# Reading an antibody interface on profilin

A lysine sits in a loop of profilin from Cyclophyllidea, offering a binder both a positive charge and a long hydrocarbon stem. The same site includes two tryptophans, an aliphatic patch and the protein's C-terminal end. Our binder is an antibody Fv, numbered sequentially along each chain shown.

Target sequence: MSWNEIVESILKYNGASCACLAGIDGNIWASSPDFKPTQAEILKMIKVASGTEAESFTVNGKKVITVKCGDNELSATGNDYAVDVRVLKTMVIITGNSKPKDIPGVNRLLATAGNAMAEHLSHSGY

Starting design: VH: QVQLQQSGPRLVRPSQTLSLTCAISGDSISTLGALWSWIRQSPSRGLEWLGRTYYLVKWKNDYAVSVKSRITVNPDTSRNQFTLQLNSVTPEDTALYYCARTPVSPEFPGFKYWGQGTLVTVSS VL: QSALTQPASVSGSPGQSITISCTGTSSDVGRGFAATWYQQHPDKAPKVLLYGNSIRPSGVSSRFSGSKSGNTASLTISGLQAEDQADYHCSSYKTPDELVFGGGTKLTVL

In silico complex, binder last:
Amino acid sequence: MSWNEIVESILKYNGASCACLAGIDGNIWASSPDFKPTQAEILKMIKVASGTEAESFTVNGKKVITVKCGDNELSATGNDYAVDVRVLKTMVIITGNSKPKDIPGVNRLLATAGNAMAEHLSHSGY
Amino acid sequence: QVQLQQSGPRLVRPSQTLSLTCAISGDSISTLGALWSWIRQSPSRGLEWLGRTYYLVKWKNDYAVSVKSRITVNPDTSRNQFTLQLNSVTPEDTALYYCARTPVSPEFPGFKYWGQGTLVTVSS
Amino acid sequence: QSALTQPASVSGSPGQSITISCTGTSSDVGRGFAATWYQQHPDKAPKVLLYGNSIRPSGVSSRFSGSKSGNTASLTISGLQAEDQADYHCSSYKTPDELVFGGGTKLTVL
């Protein structure tokens, strides 16, 4: 299964409208159209997911507020994006929604996709 | 090109600590997310993954259950190397020891780079 | 703990196909952990042949193929050649944090 196919499978989850799969070095391996966080943004998300507190940061150039972070997981939301971030040994999984205000509880839905993909990819050695 | 060069004693007495070093050229030990492993090989048990070190926000380790109580794998960023220490060795620890690297890559979750191997004999 | 089980040896004649099995449990190979296969010639470090159960790295001959069914991963070598005589190892994660190898298989080309 290619990395683009993994992105497509993430997008089939309820609440998931964008996704980005990147190496832990912040280099994107595959992403949905128009959702390409910068390397600096990805590295920041990795730090926040590991427990370095930040009130806010940017994703794909748009501000988000941290909802929950720690234990290699991060949930954040803003006017333009909600995201769930999972940090593995050598990669990071970013699952998002580009219209978060349209879906009540969107971060909980994104967490379902994030959990499933984190288990799958960690089992593949990532 | 990444190369791993091993060093360390080839004879260790029972109950002592086995210590090996893996020096890295062509890359940095601090490469974010790369996995730095020790693997050994013996005729009776084949290949056996022992453990690894890697940097993710801070340095972390994973160890095989079989050696977890006796093993330490440490990075040495100033010398661009990493080490294996295996305490309280017995003749069962006699093996050819390899260091190995798993890169941060979509196409290669396995051990892409290997050291030359060091045959360590544990005997009196 | 649980090592992956490989046959100790297999043999074949030039031009034949052979298959090497790697059998684990429902908690490793059978749980969705992907198998990686290594080829090792005498006095050399192992070299990756396949990862992700069936994916060949650049430079690996299409004569090498892989599959997985249930708790068993398989490496198939078609069109067997003399240089294929080597040891073959499989590996899989047992947990996200622990990797295990099979016992290895010596392939003899007759």

All structures and binding outcomes here are computed predictions, not measurements.

At the start, the target's Lys89 forms a salt bridge with light-chain Asp97 and rests against heavy-chain Tyr54. The heavy chain's first two loops meet the target around Ile24 and Thr90, and its third reaches Trp3, Trp29 and Tyr126. The light chain gathers around target His123. Each round edits the best design so far, and only improvements carry forward.

## The heavy-chain loops near target Trp3 and Ile24

Round 1 changes heavy-chain glycine 33 to tyrosine and proline 106 to leucine. This variant is predicted to bind less tightly than the starting design. Gly33 only grazes the target, but Pro106 lies against target Trp3 and Trp29, and its backbone hydrogen-bonds to Trp3 and Tyr126. Proline rings suit aromatic faces, so losing this one may matter. However, the variant cannot be placed reliably, and either edit could be responsible.

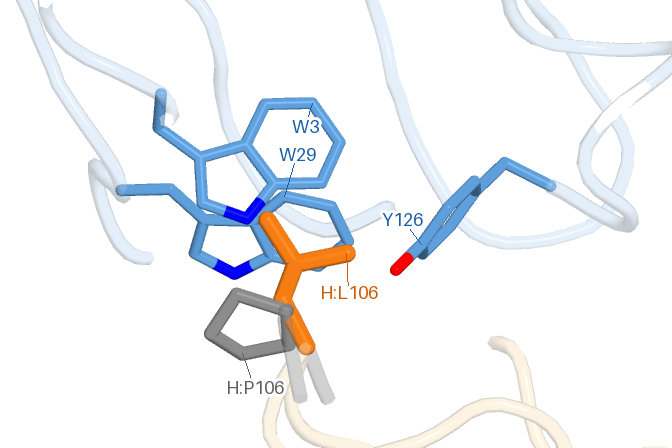
Heavy-chain proline 106 to leucine, laid onto the earlier pose, with the old side chain gray, the new one orange, and target Trp3, Trp29 and Tyr126 blue. Dashes in these pictures mark polar contacts in a single prediction; the text counts only contacts that most of the models share.

Round 2 changes heavy-chain leucine 32 to arginine. Once this edit is made, the binder is expected to hold the target more loosely. Leucine makes a nonpolar contact with target Ile24, whereas the arginine variant has no dependable pose. A long, charged side chain plausibly fits poorly here.

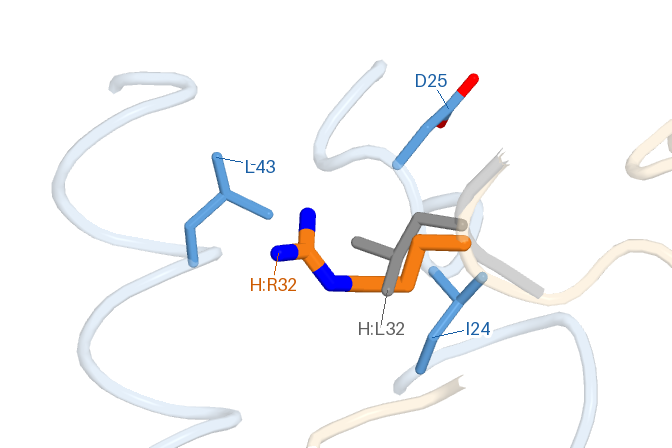
Heavy-chain leucine 32 to arginine, with target Ile24, Asp25 and Leu43.

Round 3 changes heavy-chain leucine 32 to tyrosine, and predicted engagement of the target wanes. What replaces the contact with target Ile24 is uncertain. Since tyrosine is neutral, bulk is a likelier common explanation for these two rounds than charge.

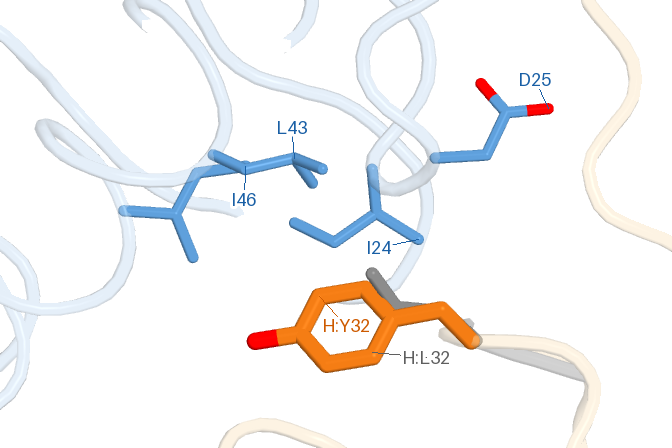
Heavy-chain leucine 32 to tyrosine, with target Ile24, Asp25, Leu43 and Ile46.

## The helices flanking the site

Round 4 changes light-chain alanine 34 to tyrosine. With this edit applied, predicted binding is roughly maintained. Alanine shares a backbone hydrogen bond with target His123. Tyrosine instead hydrogen-bonds to target His120 and lies against His120, His123 and Ser124, while light-chain Pro96 also reaches His123. Heavy-chain Val104, however, loses target Gly23 and Ile24. Gains and losses may cancel, and the starting design stays.

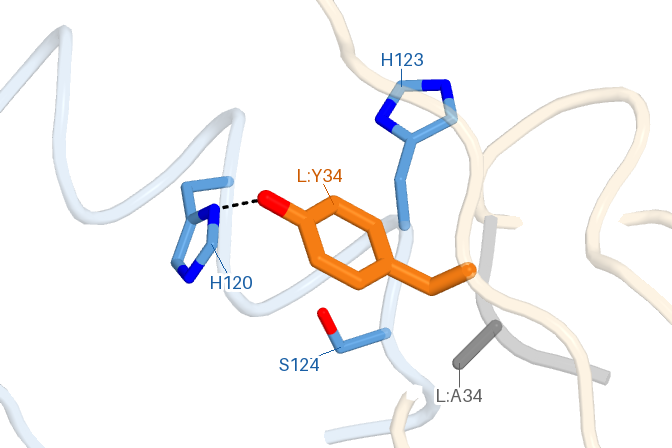
Light-chain alanine 34 to tyrosine, with target His120, His123 and Ser124.

Round 5 changes heavy-chain leucine 32 to glycine and valine 57 to leucine. All told, the variant is predicted to bind more strongly. Position 32 nearly lets go of target Ile24, position 57 shifts from target Ser50 to Lys47, and heavy-chain Arg52 settles against target Lys89. The longer leucine may reach more nonpolar surface on the helix, though neither edit is tested alone. Both carry forward.

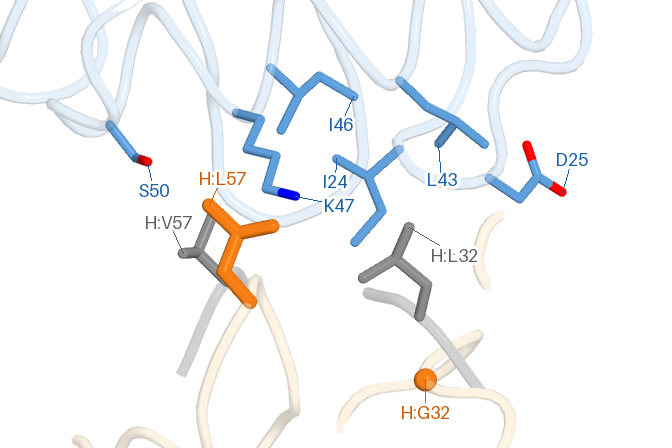
Heavy-chain valine 57 to leucine and leucine 32 to glycine, with target residues including Ile24, Ile46, Lys47 and Ser50.

## The heavy-chain face, from target Thr90 to Trp29

Round 6 changes heavy-chain leucine 35 to glutamate and tyrosine 55 to phenylalanine. In this binder, the pair sharply reduces predicted binding. Leu35 rests on target Thr90, while Tyr55 only brushes target Ile24. The variant has no trustworthy pose. Burying a carboxylate could be costly, but the missing tyrosine hydroxyl may also contribute.

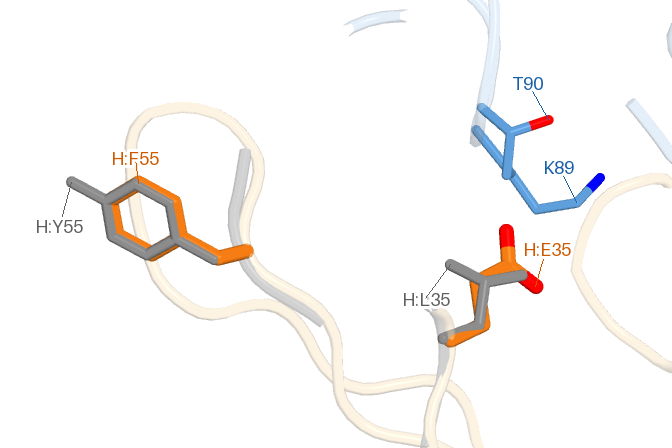
Heavy-chain leucine 35 to glutamate and tyrosine 55 to phenylalanine, laid onto the earlier pose, with target Lys89 and Thr90.

Round 7 changes heavy-chain serine 105 to glycine. This variant is predicted to bind far more tightly than the best design so far, and the edit is kept. Neither residue does more than graze the target near Trp29, so direct contacts do not explain the gain. Elsewhere, light-chain Tyr93 gains target His123 and Ser124, and light-chain Pro96 gains His123, while backbone hydrogen bonds to target Tyr126 and His123 disappear. Glycine permits backbone angles that serine disfavors, which may let the Fv seat differently.

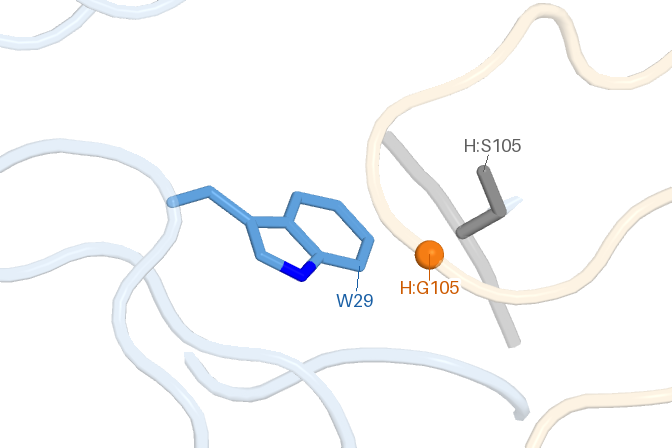
Heavy-chain serine 105 to glycine, with target Trp29.

Round 8 changes heavy-chain leucine 57 to glycine and light-chain asparagine 53 to aspartate. Once both are in place, the modelled hold on the target is much looser. Leu57 by now touches target Ile46 and Lys47, whereas Asn53 has no consistent partner. Removing the leucine side chain is the more obvious suspect, but the edits are paired and the variant's placement is uncertain.

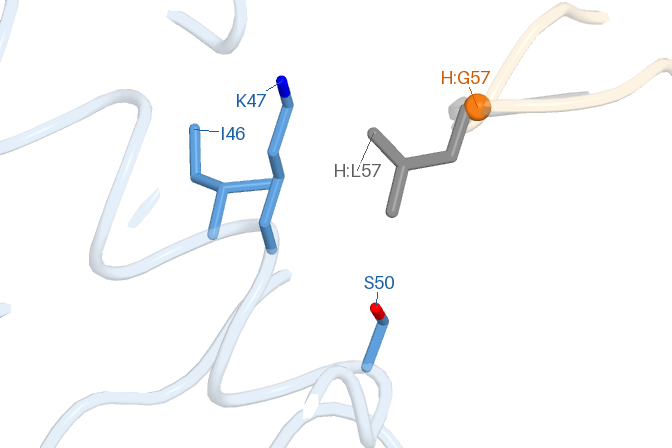
Heavy-chain leucine 57 to glycine, laid onto the earlier pose, with target Ile46, Lys47 and Ser50.

Round 9 changes heavy-chain glycine 105 to glutamate and glutamate 107 to lysine. Computed engagement falls steeply. Position 105 loses its faint touch on target Trp29. Position 107, which only skimmed target Tyr126, now makes a backbone hydrogen bond to it and lies against Trp3 and Trp29. These added contacts do not explain the loss, which might reflect reduced backbone freedom or the rearranged charges.

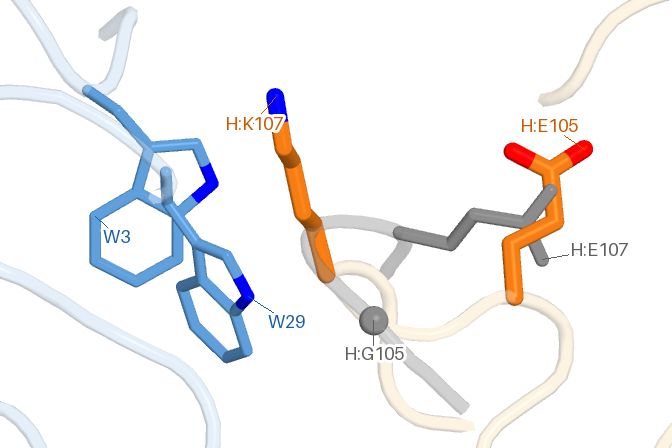
Heavy-chain glutamate 107 to lysine and glycine 105 to glutamate, with target Trp3 and Trp29.

Round 10 changes heavy-chain glycine 33 to alanine and proline 106 to methionine. With these applied, binding is expected to be greatly reduced. No reliable pose shows what replaces proline against target Trp3 and Trp29. As in round 1, a glycine and a proline go together, and either may be shaping its loop.

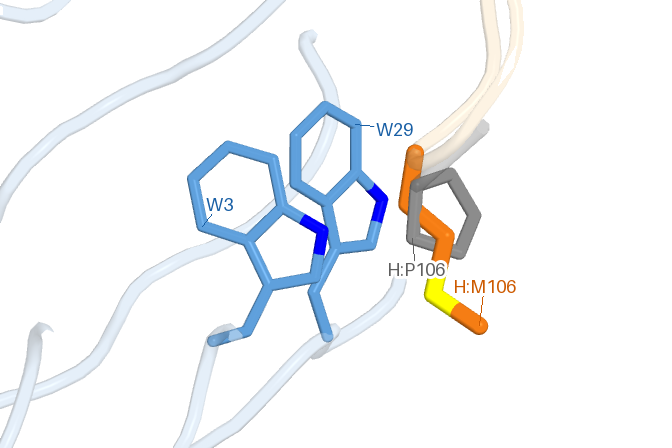
Heavy-chain proline 106 to methionine, with target Trp3 and Trp29.

Round 11 changes heavy-chain leucine 57 to tryptophan and proline 106 to tryptophan. Overall, the variant is predicted to bind much more weakly. Position 57 trades target Ile46 and Lys47 for Ser50. Position 106 keeps target Trp29 and the backbone hydrogen bond to Trp3, but no longer packs against Trp3. Light-chain Tyr93 also loses target Ser124. One or both large rings may fit poorly.

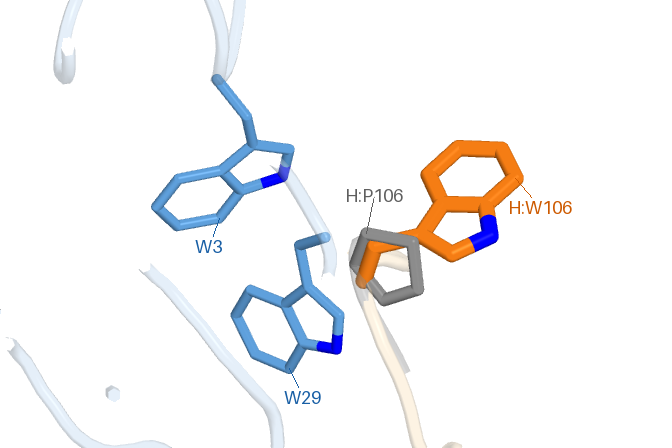
Heavy-chain proline 106 to tryptophan, with target Trp3 and Trp29.

## The target's C-terminal end and Lys89 loop

Round 12 changes heavy-chain proline 109 to leucine and light-chain threonine 95 to serine. Together they greatly reduce predicted binding. Pro109 spans target Ser124, Gly125 and Tyr126, while leucine retains only Tyr126, and position 95 loses a glancing touch on target His123. The two hydrogen bonds lost in round 7 return and heavy-chain Val104 reaches target Thr90, but light-chain Tyr93 and Pro96 lose contacts along target Ser122 to Ser124. This suggests that close packing here matters more than those bonds.

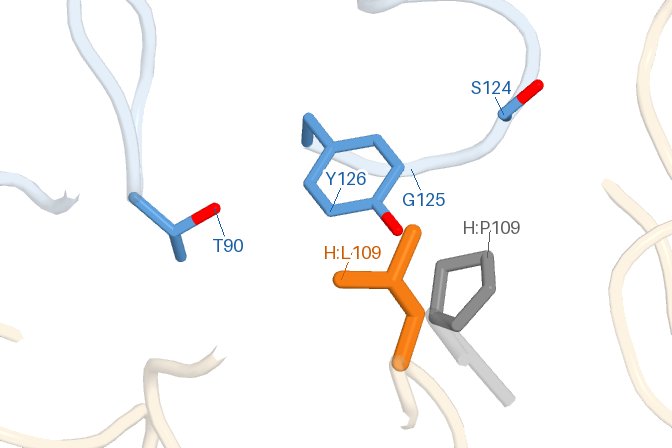
Heavy-chain proline 109 to leucine, with target Thr90, Ser124, Gly125 and Tyr126.

Round 13 changes light-chain aspartate 97 to arginine. The variant is predicted to bind far less tightly than the best design so far. Its pose is uncertain, but this single edit removes a salt bridge to target Lys89. It probably adds repulsion too, since heavy-chain Arg52 already holds a positive charge near that lysine.

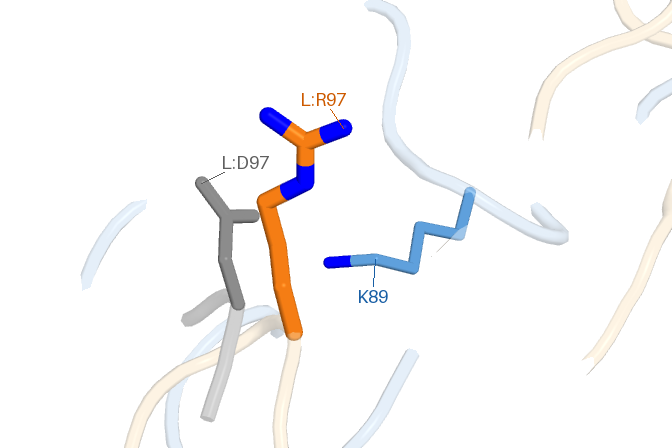
Light-chain aspartate 97 to arginine, with target Lys89.

Round 14 changes heavy-chain arginine 52 to aspartate and tyrosine 54 to valine. Once these are made, the binder is expected to hold on much more loosely. An acid near target Lys89 looks attractive, but both original side chains press against that lysine, and the variant finds no convincing pose. Lost packing may outweigh any relief of repulsion, though the aspartate is never tested alone.

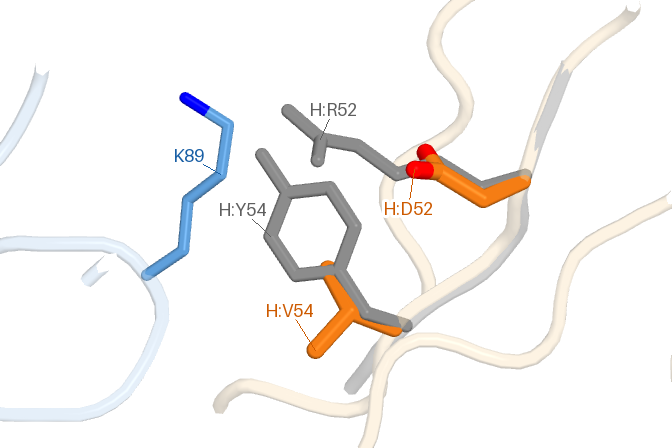
Heavy-chain arginine 52 to aspartate and tyrosine 54 to valine, laid onto the earlier pose, with target Lys89.

Round 15 changes heavy-chain leucine 35 to tyrosine and light-chain phenylalanine 33 to threonine. Predicted engagement intensifies, and both edits are kept. Tyr35 retains target Thr90, adds Lys89 and hydrogen-bonds to the backbone of Gly125. Where Phe33 leaned on target His123, Thr33 meets His120 and hydrogen-bonds to Ser124 through both backbone and side chain. Target Lys89 also gains a hydrogen bond with heavy-chain Tyr54 and a salt bridge with heavy-chain Asp62. Either new hydroxyl may help, but their shares cannot be separated.

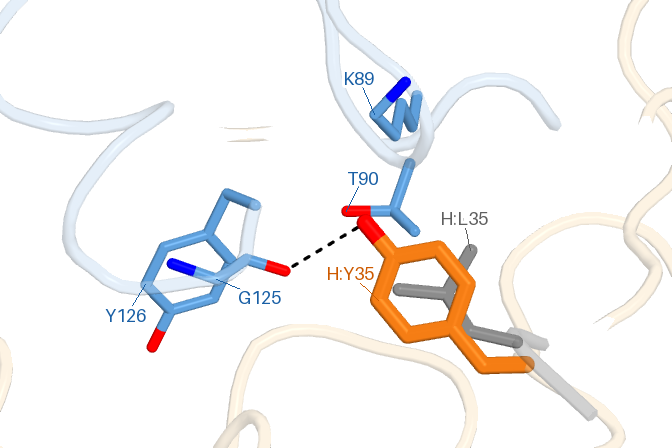
Heavy-chain leucine 35 to tyrosine, with target Lys89, Thr90, Gly125 and Tyr126.

Round 16 changes light-chain proline 96 to leucine. With this applied, predicted binding drops sharply. Both residues touch target Ser122 and His123, but light-chain Thr33 loses its backbone hydrogen bond to target Ser124. Proline's rigidity may help position the neighboring loop.

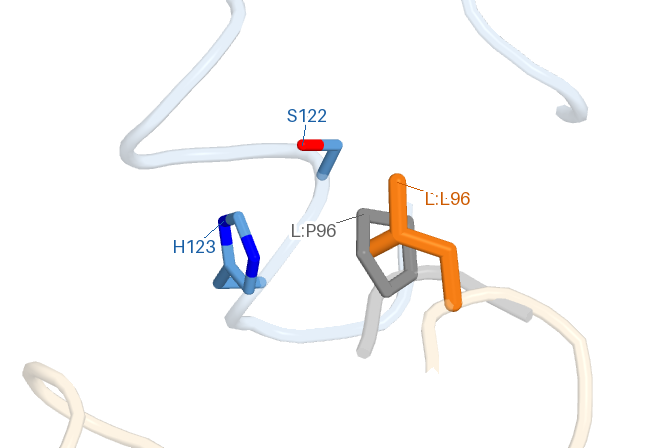
Light-chain proline 96 to leucine, with target Ser122 and His123.

## The interface as a whole

The best design overall comes from round 15 and is predicted to bind far more strongly than the start, with a confidently modelled interface. Its new residues are heavy-chain Gly32, Tyr35, Leu57 and Gly105, and light-chain Thr33.

Final design: VH: QVQLQQSGPRLVRPSQTLSLTCAISGDSISTGGAYWSWIRQSPSRGLEWLGRTYYLLKWKNDYAVSVKSRITVNPDTSRNQFTLQLNSVTPEDTALYYCARTPVGPEFPGFKYWGQGTLVTVSS VL: QSALTQPASVSGSPGQSITISCTGTSSDVGRGTAATWYQQHPDKAPKVLLYGNSIRPSGVSSRFSGSKSGNTASLTISGLQAEDQADYHCSSYKTPDELVFGGGTKLTVL

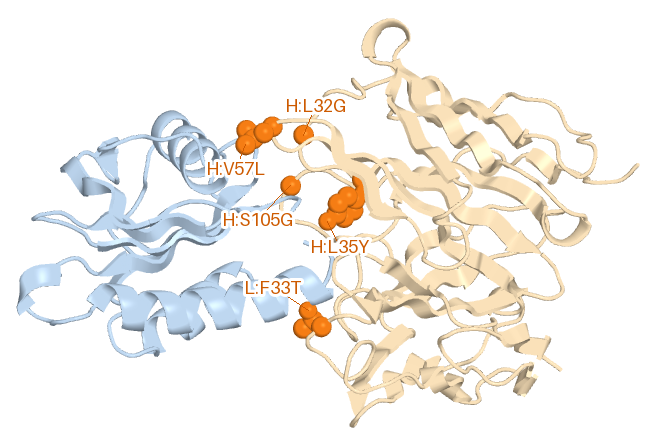
The final complex, with the target pale blue, the binder pale orange and side chains that differ from the start as orange spheres.

The predictions favor surrounding target Lys89 with acids (light-chain Asp97, heavy-chain Asp62) and side chains large enough to pack against it (heavy-chain Tyr35, Arg52 and Tyr54). Along the target's C-terminal end, they favor rings at light-chain Tyr93 and Pro96 and heavy-chain Pro109, with a small hydrogen-bonding residue at light-chain 33. Light-chain Arg31 adds a salt bridge to target Glu119.

The target's tryptophans appear to suit heavy-chain Pro106 preceded by glycine, and its Ile24, Val87 and Ile46 suit leucines at heavy-chain 56 and 57. The predictions disfavor a positive charge at light-chain 97, bulky residues at heavy-chain 32 and replacement of the interface prolines, although only light-chain Pro96 is tested alone.